Designing a minibinder for an Enterobacterales methyl-accepting transducer domain-containing protein

Target sequence: MQSGTVQVHEAGRTMQDIVAQVQNVTQLLGQISHATSEQADGLADITRAVAELNAITQKNAALVEESAQVSAMVKHRATRLQDAVTVLG

Starting binder: SSEAEKLVKEIIEEMVSKVEKKIKAQAKAAKKVIKRLEGVAKRLGDSDDDLIKLVPKLIKLALQQIKLLKALNPKLRKDLADEMDEIAEVVKKA

Predicted structure:
Amino acid sequence: MQSGTVQVHEAGRTMQDIVAQVQNVTQLLGQISHATSEQADGLADITRAVAELNAITQKNAALVEESAQVSAMVKHRATRLQDAVTVLG
Amino acid sequence: SSEAEKLVKEIIEEMVSKVEKKIKAQAKAAKKVIKRLEGVAKRLGDSDDDLIKLVPKLIKLALQQIKLLKALNPKLRKDLADEMDEIAEVVKKA
């Protein structure tokens, strides 16, 4: 029970670090000045990749929270079943 | 009742499975971003400009998300398996 909860909290902190790093890269991309035609194509592809990564990051943050809720529900259900069996026993 | 308990276990299993499917989809999406960035690196090649320096950072961030997602799935399945085993042991002794 405690090890599962600790691992979910570690995933939540890891996700917050990833969010911050994606935000920093997004800012750096916005500061880079333009150059040759090849750099313009590369910049467009990198800009799209950053946008996709931002969307993935947001969905993964929500997914970490959903995973924590499901894990807690699984553990809570087992406790309820143990209590019910003990009362009957 | 025993039938109500089986239904709750099935609902929990379905919830875990749905989260696992979302985890797999997100890992696939992150791998797509990595492939796009690898294509950018191939096109820009030996360029020394600041733009090419972003590619490794973005790939690292995408790989970190894949690693995190891969850790979530076994944890959910372990929690479910542990609780199912505990329930079976309690029922066996009753």
């Amino acid at each position: 029970m405690q090890s599962g909860t600790v691992q979910v909290h570690e995933a939540g902190r890891t996700m917050q670090d990833i969010v911050a790093q994606v935000q920093n890269v997004t800012q750096l991309l916005g500061q880079i000045s333009h150059a040759t035609s090849e750099q313009a194509d590369g910049l467009a592809d990198i800009t799209r990749a950053v946008a996709e990564l931002n969307a993935i990051t947001q969905k993964n943050a929500a997914l970490v929270e959903e995973s924590a809720q499901v894990s807690a529900m699984v553990k809570h259900r087992a406790t309820r079943l143990q209590d019910a069996v003990t009362v009957l026993g | 009742s025993s039938e109500a308990e089986k239904l709750v276990k099935e609902i929990i299993e379905e919830m875990v499975s749905k989260v696992e499917k979302k985890i797999k989809a997100q890992a696939k999406a992150a791998k797509k971003v990595i492939k796009r960035l690898e294509g950018v690196a191939k096109r820009l090649g030996d360029s020394d400009d600041d733009l090419i320096k972003l590619v490794p950072k973005l790939i690292k961030l995408a790989l970190q998300q894949i690693k995190l997602l891969k850790a979530l799935n076994p944890k959910l399945r372990k929690d479910l398996a542990d609780e199912m085993d505990e329930i079976a042991e309690v029922v066996k002794k009753a």

All structures and outcomes here are computed predictions, untested by experiment.

Problem: Binder A4 has no stable target contact, and E86 hydrogen-bonds to target Q82. What do A4L and E86S do?

Solution: The pair is predicted to be tolerated, and the starting design remains the current lead. L4 replaces binder E5 against target L81, while S86 only grazes Q82, suggesting that the hydrogen bond is dispensable here.

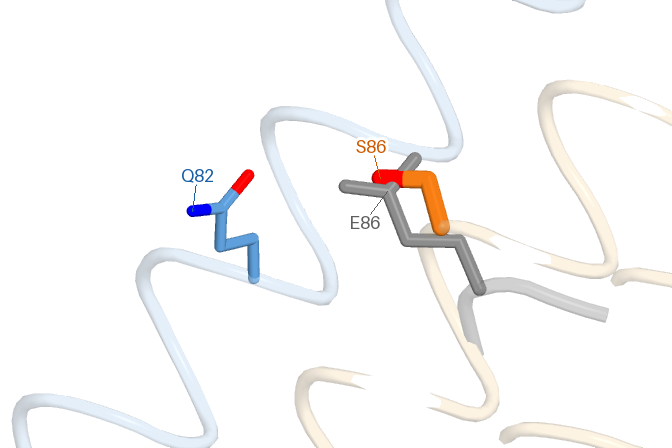
E86S beside target Q82, with the old side chain gray, the new one orange and target residues blue. The close-ups each come from a single predicted structure, whose polar contacts are dashed; the text counts only contacts that most of the models share.

Problem: Binder D49 hydrogen-bonds to target Q39, while Q65 touches target I18 and hydrogen-bonds to T57 and N60. How do D49K and Q65E fare?

Solution: They are expected to reduce affinity and are dropped. No reliable pose emerges, but one possible cost is burying a charge that cannot donate hydrogen bonds as glutamine does.

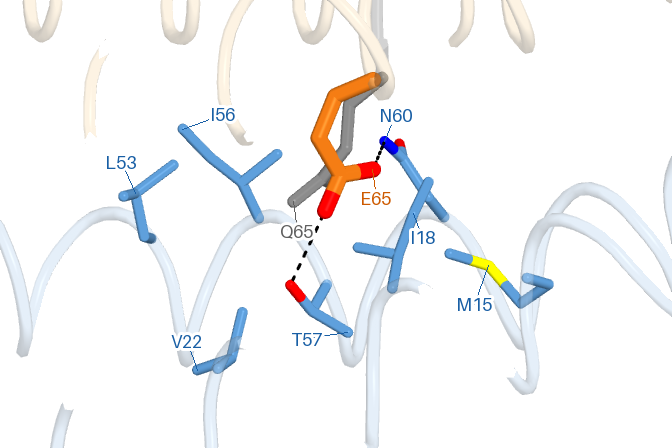
Q65E among target I18, T57 and N60.

Problem: Binder L37 rests on target A49, and E86 bonds to target Q82. What follows from L37Y and E86A?

Solution: This trial is predicted to be very damaging, leaving the pose uncertain. Since serine was tolerated at 86, suspicion falls on tyrosine crowding A49.

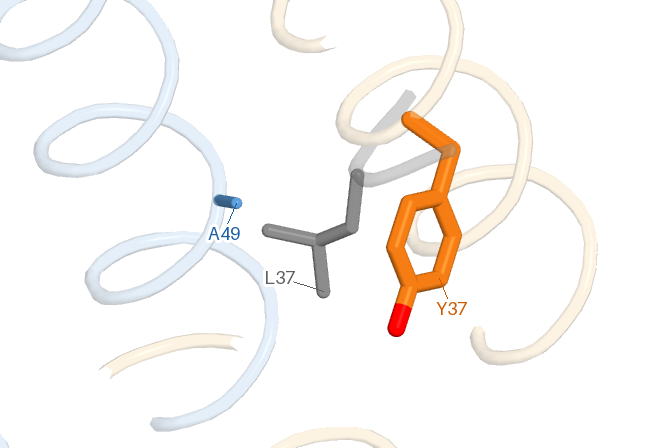
L37Y near target A49, overlaid on the earlier pose.

Problem: Binder K9 makes no lasting target contact, and A30 just reaches target I56. What about K9V and A30L?

Solution: They are expected to enhance affinity, and this becomes the current lead. V9 makes no lasting contact either, but L30 settles against I56 and binder L58 gains target L53. Fuller hydrophobic packing is the likely reason, though neither change is tested alone.

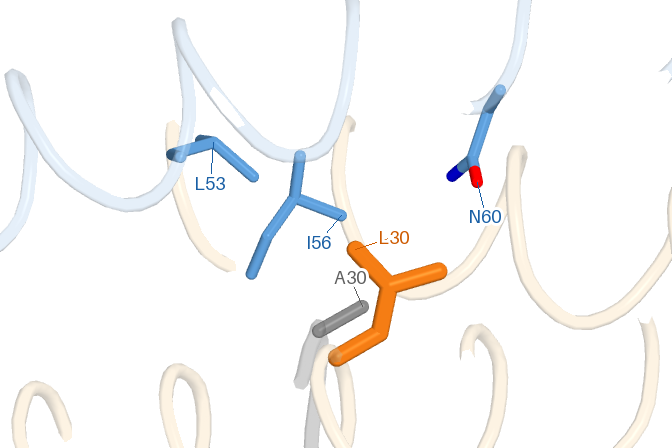
A30L with target L53, I56 and N60.

Problem: Binder E5 and I87 both touch target L81, while V91 has no regular partner. What happens with E5L, I87K and V91Q?

Solution: The set is predicted to be tolerated, but is not adopted. L5 keeps L81, and neither K87 nor Q91 holds a contact, so packing at 87 appears nonessential.

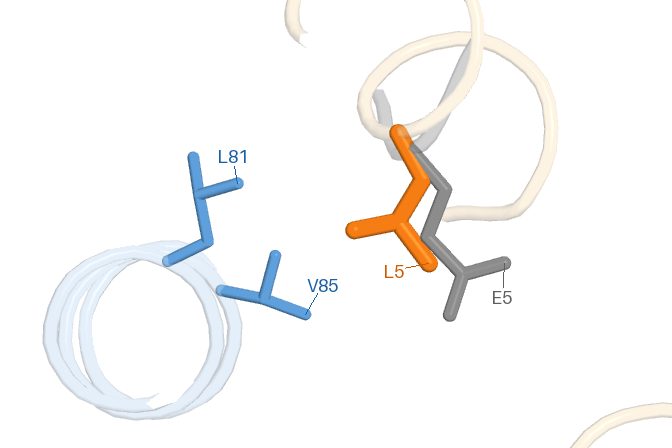
E5L beside target L81 and V85.

Problem: Binder L30 lies against target I56, and R43 forms a salt bridge with target D45. How do L30Y and R43Y compare?

Solution: Affinity is expected to fall sharply, and the binder cannot be placed reliably. Tyrosine may be too bulky at 30, and it cannot supply the positive charge at 43.

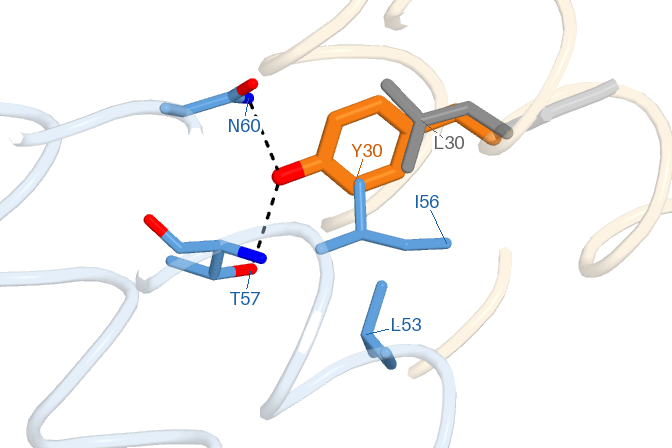
L30Y among target L53, I56, T57 and N60.

Problem: Binder K22 touches target L63 and pairs with E66, Q64 brushes target I18, and L68 meets target A11 and T14. What do K22A, Q64L and L68F bring?

Solution: The combination is predicted to be severely damaging, with no trustworthy pose. Losing the salt bridge or crowding position 68 could each contribute.

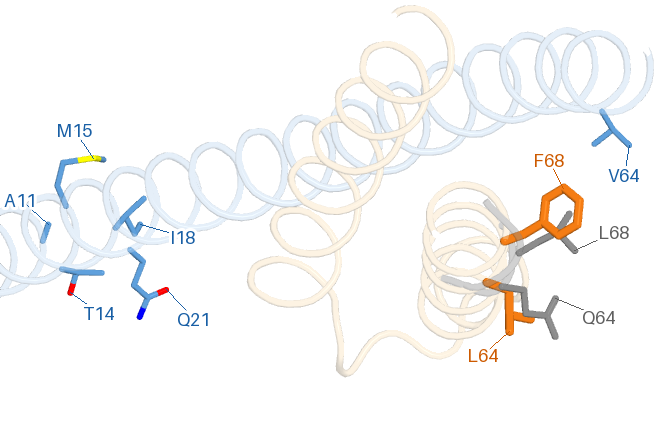
L68F and Q64L near target A11, T14 and I18.

Problem: Binder Q26 touches target N60, L61 touches target Q21 and V22, and L68 touches target A11 and T14. What results from Q26A, L61W and L68I?

Solution: They are expected to reduce affinity greatly. A26 and I68 make only glancing contacts, while W61 turns to target L53 and N54 and hydrogen-bonds to T57. Binder Q65 loses its own T57 bond, so the large ring may disturb the central fit.

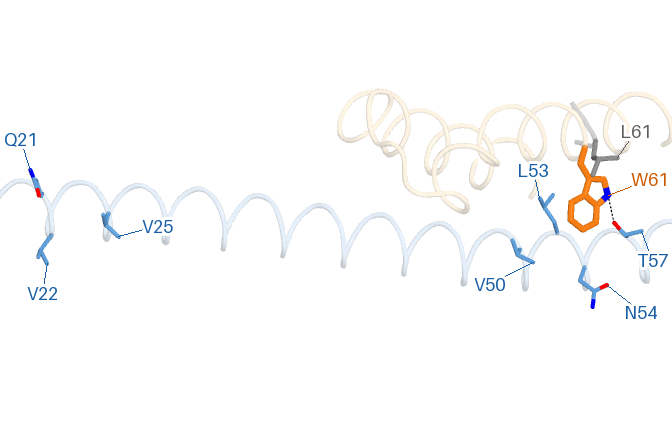
L61W among target Q21, V22, L53, N54 and T57.

Problem: Binder V19 sits against target E66 and S67, R43 pairs with target D45, and V91 lacks a steady contact. How do V19A, R43A and V91M perform?

Solution: A large loss of affinity is predicted, and the pose is unresolved. The alanines plausibly give up both packing and a salt bridge.

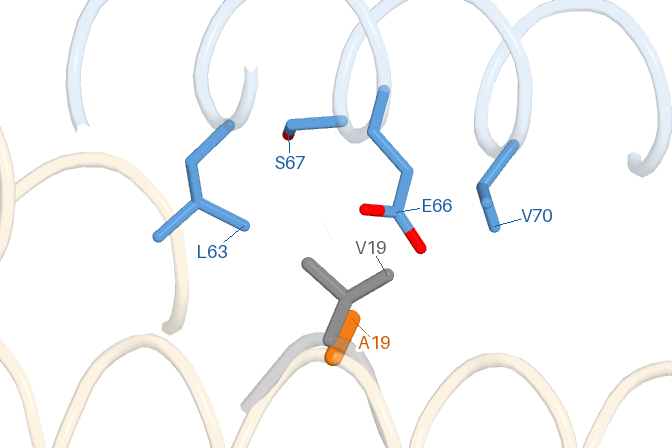
V19A near target E66 and S67, overlaid on the earlier pose.

Problem: Binder I12 touches target R77, while V90 and loop residue S47 have no consistent partners. What comes of I12M, S47T and V90A?

Solution: These changes are predicted to be advantageous and enter the current lead. M12 spans target V74, R77 and A78, A90 meets target Q82, and T47 stays unengaged. Methionine's flexible reach may help, although the credit cannot be divided.

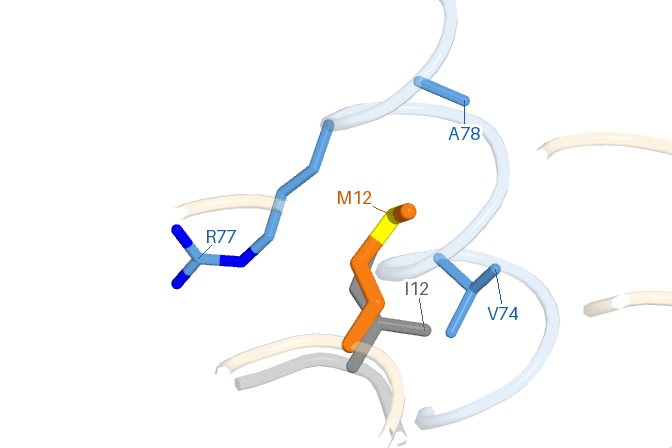
I12M with target V74, R77 and A78.

Problem: Binder M12 covers target V74, R77 and A78, and binder M15 covers target V70 and M73. What is the effect of M12Q and M15N?

Solution: The pair is predicted to be damaging. Q12 retains only V74, and N15 scarcely reaches its partners. Polar amides probably suit this largely hydrophobic stretch less well than methionines.

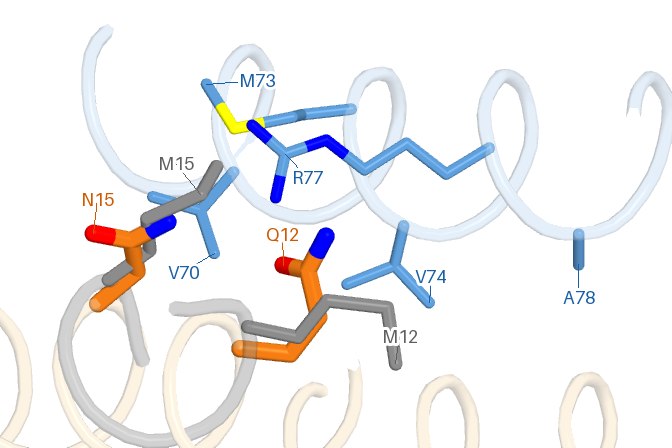
M12Q and M15N facing target V70, M73, V74, R77 and A78.

Problem: Binder I11 contacts target R77, D50 skims target I32, and L68 meets target A11, T14 and M15. How do I11Y, D50Y and L68F turn out?

Solution: They are expected to reduce affinity substantially. Y11 adds target M73, Y50 leans on I32, and F68 trades T14 for target V64. These contacts do not explain the loss, though every trial replacing L68 has fared poorly.

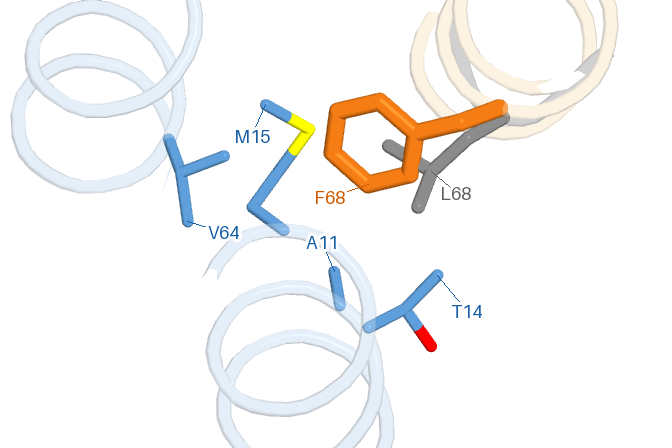
L68F among target A11, T14, M15 and V64.

Problem: Binder R36 pairs with target E52 but lies near the like-charged R48, and L76 rests on target S67. What do R36W and L76Y do?

Solution: They are predicted to be highly damaging, with no dependable pose. Losing the salt bridge may outweigh any relief from repulsion, or either ring may fit poorly.

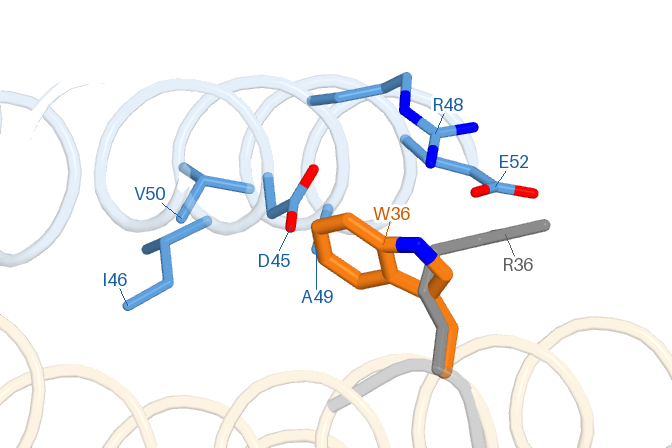
R36W near target R48, A49 and E52, overlaid on the earlier pose.

Problem: Binder V33 lies against target E52, and L80 lightly touches target V74. What follows from V33R and L80T?

Solution: Reduced affinity is expected. R33 only skims E52 and target I56, T80 holds no contact, and binder Q26 loses its bond to target N60. Arginine forms no salt bridge here and may unsettle nearby packing.

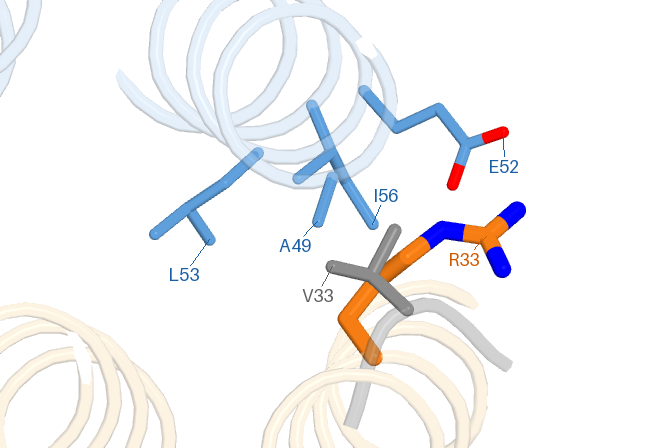
V33R with target A49, E52, L53 and I56.

Problem: Binder K22, R36 and R43 form salt bridges with target E66, E52 and D45, respectively. How do K22L, R36H and R43Y fare?

Solution: The trial is predicted to be very damaging, and its pose is in doubt. Removing positive charge opposite all three acids is the probable cause.

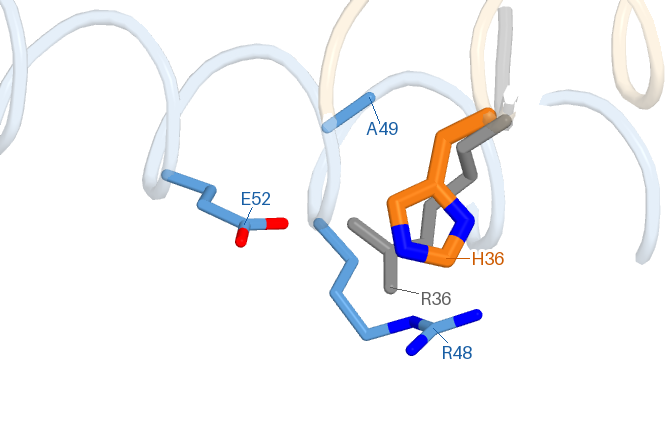
R36H near target R48, A49 and E52, overlaid on the earlier pose.

Problem: Binder E83 touches target V74, K75 and A78, and I87 touches target A78 and L81. What about E83D and I87Y?

Solution: Together they are predicted to be tolerated, leaving the current lead unchanged. D83 hydrogen-bonds to the backbone of target K75, and Y87 spreads over target L81, Q82 and V85. This end of the interface seems accommodating.

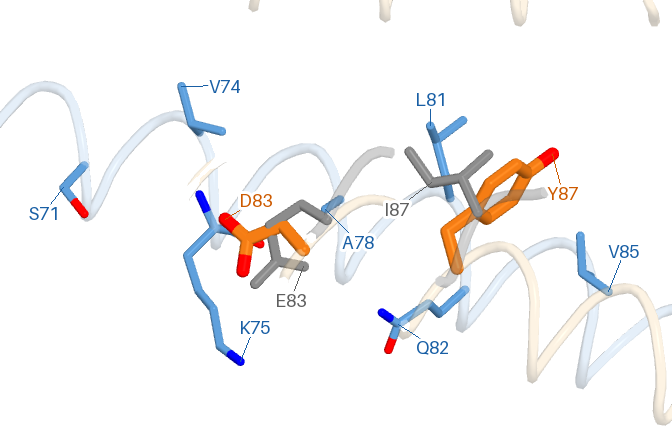
E83D and I87Y along target K75, A78, L81, Q82 and V85.

Problem: Binder Q26 hydrogen-bonds to target N60, and L58 nestles among target V25, V50 and L53. What happens with Q26L and L58M?

Solution: A steep drop in affinity is expected. M58 keeps its neighbors and adds target A49, while L26 touches target K59, N60 and L63 without the hydrogen bond. Leaving N60 without that polar partner may be costly, though L58M could also contribute.

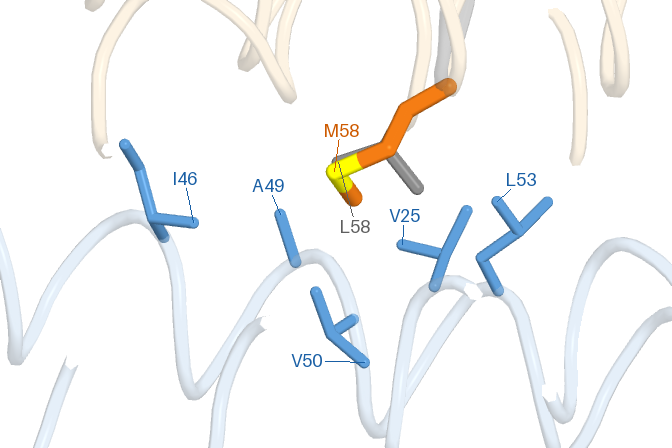
L58M among target V25, I46, A49, V50 and L53.

Problem: Binder I11, V55 and A90 contact target R77, I46 and Q82, respectively. What results from I11L, V55R and A90E?

Solution: They are predicted to be damaging. L11 moves to target A84 and L88, R55 has no stable contact, and E90 pairs with R77. The binder appears to slide along the target, and the new salt bridge may not repay the lost packing.

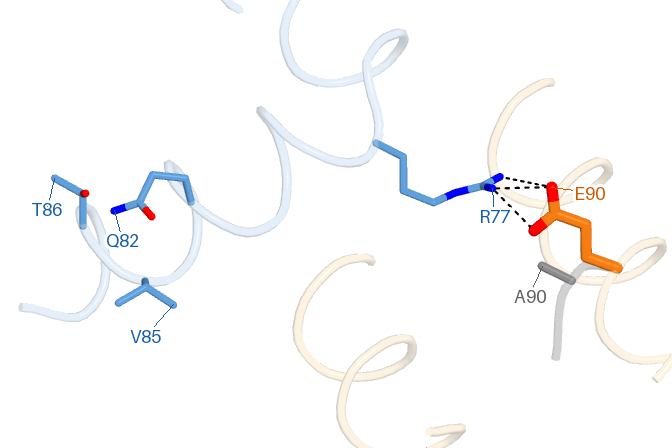
A90E with target R77, Q82, V85 and T86.

Problem: Binder V8 touches target L81, and E83 lies against target V74, K75 and A78. How do V8E and E83N perform?

Solution: They are expected to enhance affinity and join the current lead. E8 forms a salt bridge with target R77, N83 keeps K75 and A78, and binder I87 gains target Q82. The charge pair is a plausible reason, though it is not tested separately.

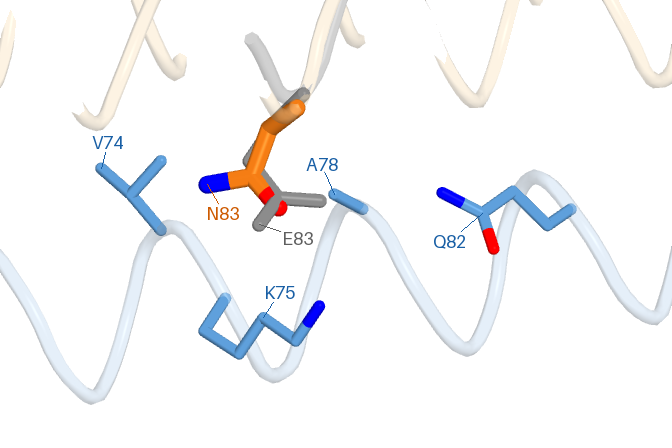
E83N beside target V74, K75, A78 and Q82.

This last design is the best overall, with a confidently modelled interface and far better predicted binding than the start. It carries V8E, K9V, I12M, A30L, S47T, E83N and V90A.

Final binder: SSEAEKLEVEIMEEMVSKVEKKIKAQAKALKKVIKRLEGVAKRLGDTDDDLIKLVPKLIKLALQQIKLLKALNPKLRKDLADNMDEIAEAVKKA

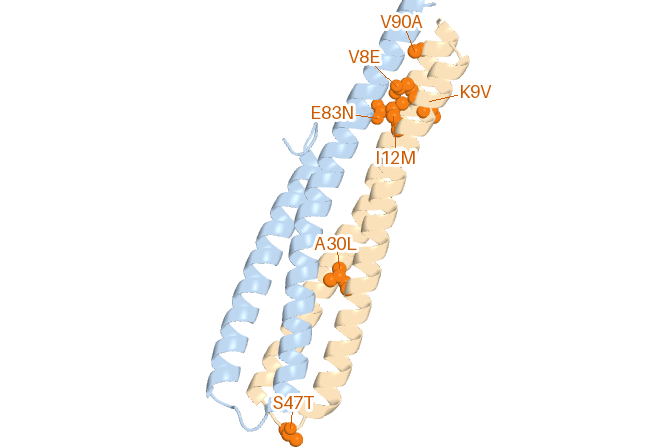
The final complex, with the target pale blue, the binder pale orange and changed side chains as orange spheres.

Because changes came in groups, lessons about single positions are inferences. The predictions favor two binder helices lined with nonaromatic hydrophobic side chains. Methionines at 12 and 15 cover target M73, V74 and A78, valine at 19 meets target V70, and L30, V33 and L37 follow target I56, L53 and A49. On the second helix, V55, L58, L61 and L68 meet the target surface around I46, V25, V22 and A11.

They also favor matched polar partners: glutamines at binder 26 and 65 for target N60 and T57, positive charges at 22, 36 and 43 for target E66, E52 and D45, and glutamate at 8 for target R77. Binder positions 5, 83, 86 and 87 appear more flexible. The models argue against removing the central hydrogen bonds or the positive charges, putting polar or charged residues at 12, 15, 33 or 55, and placing aromatic rings at 30, 37, 61 or 68.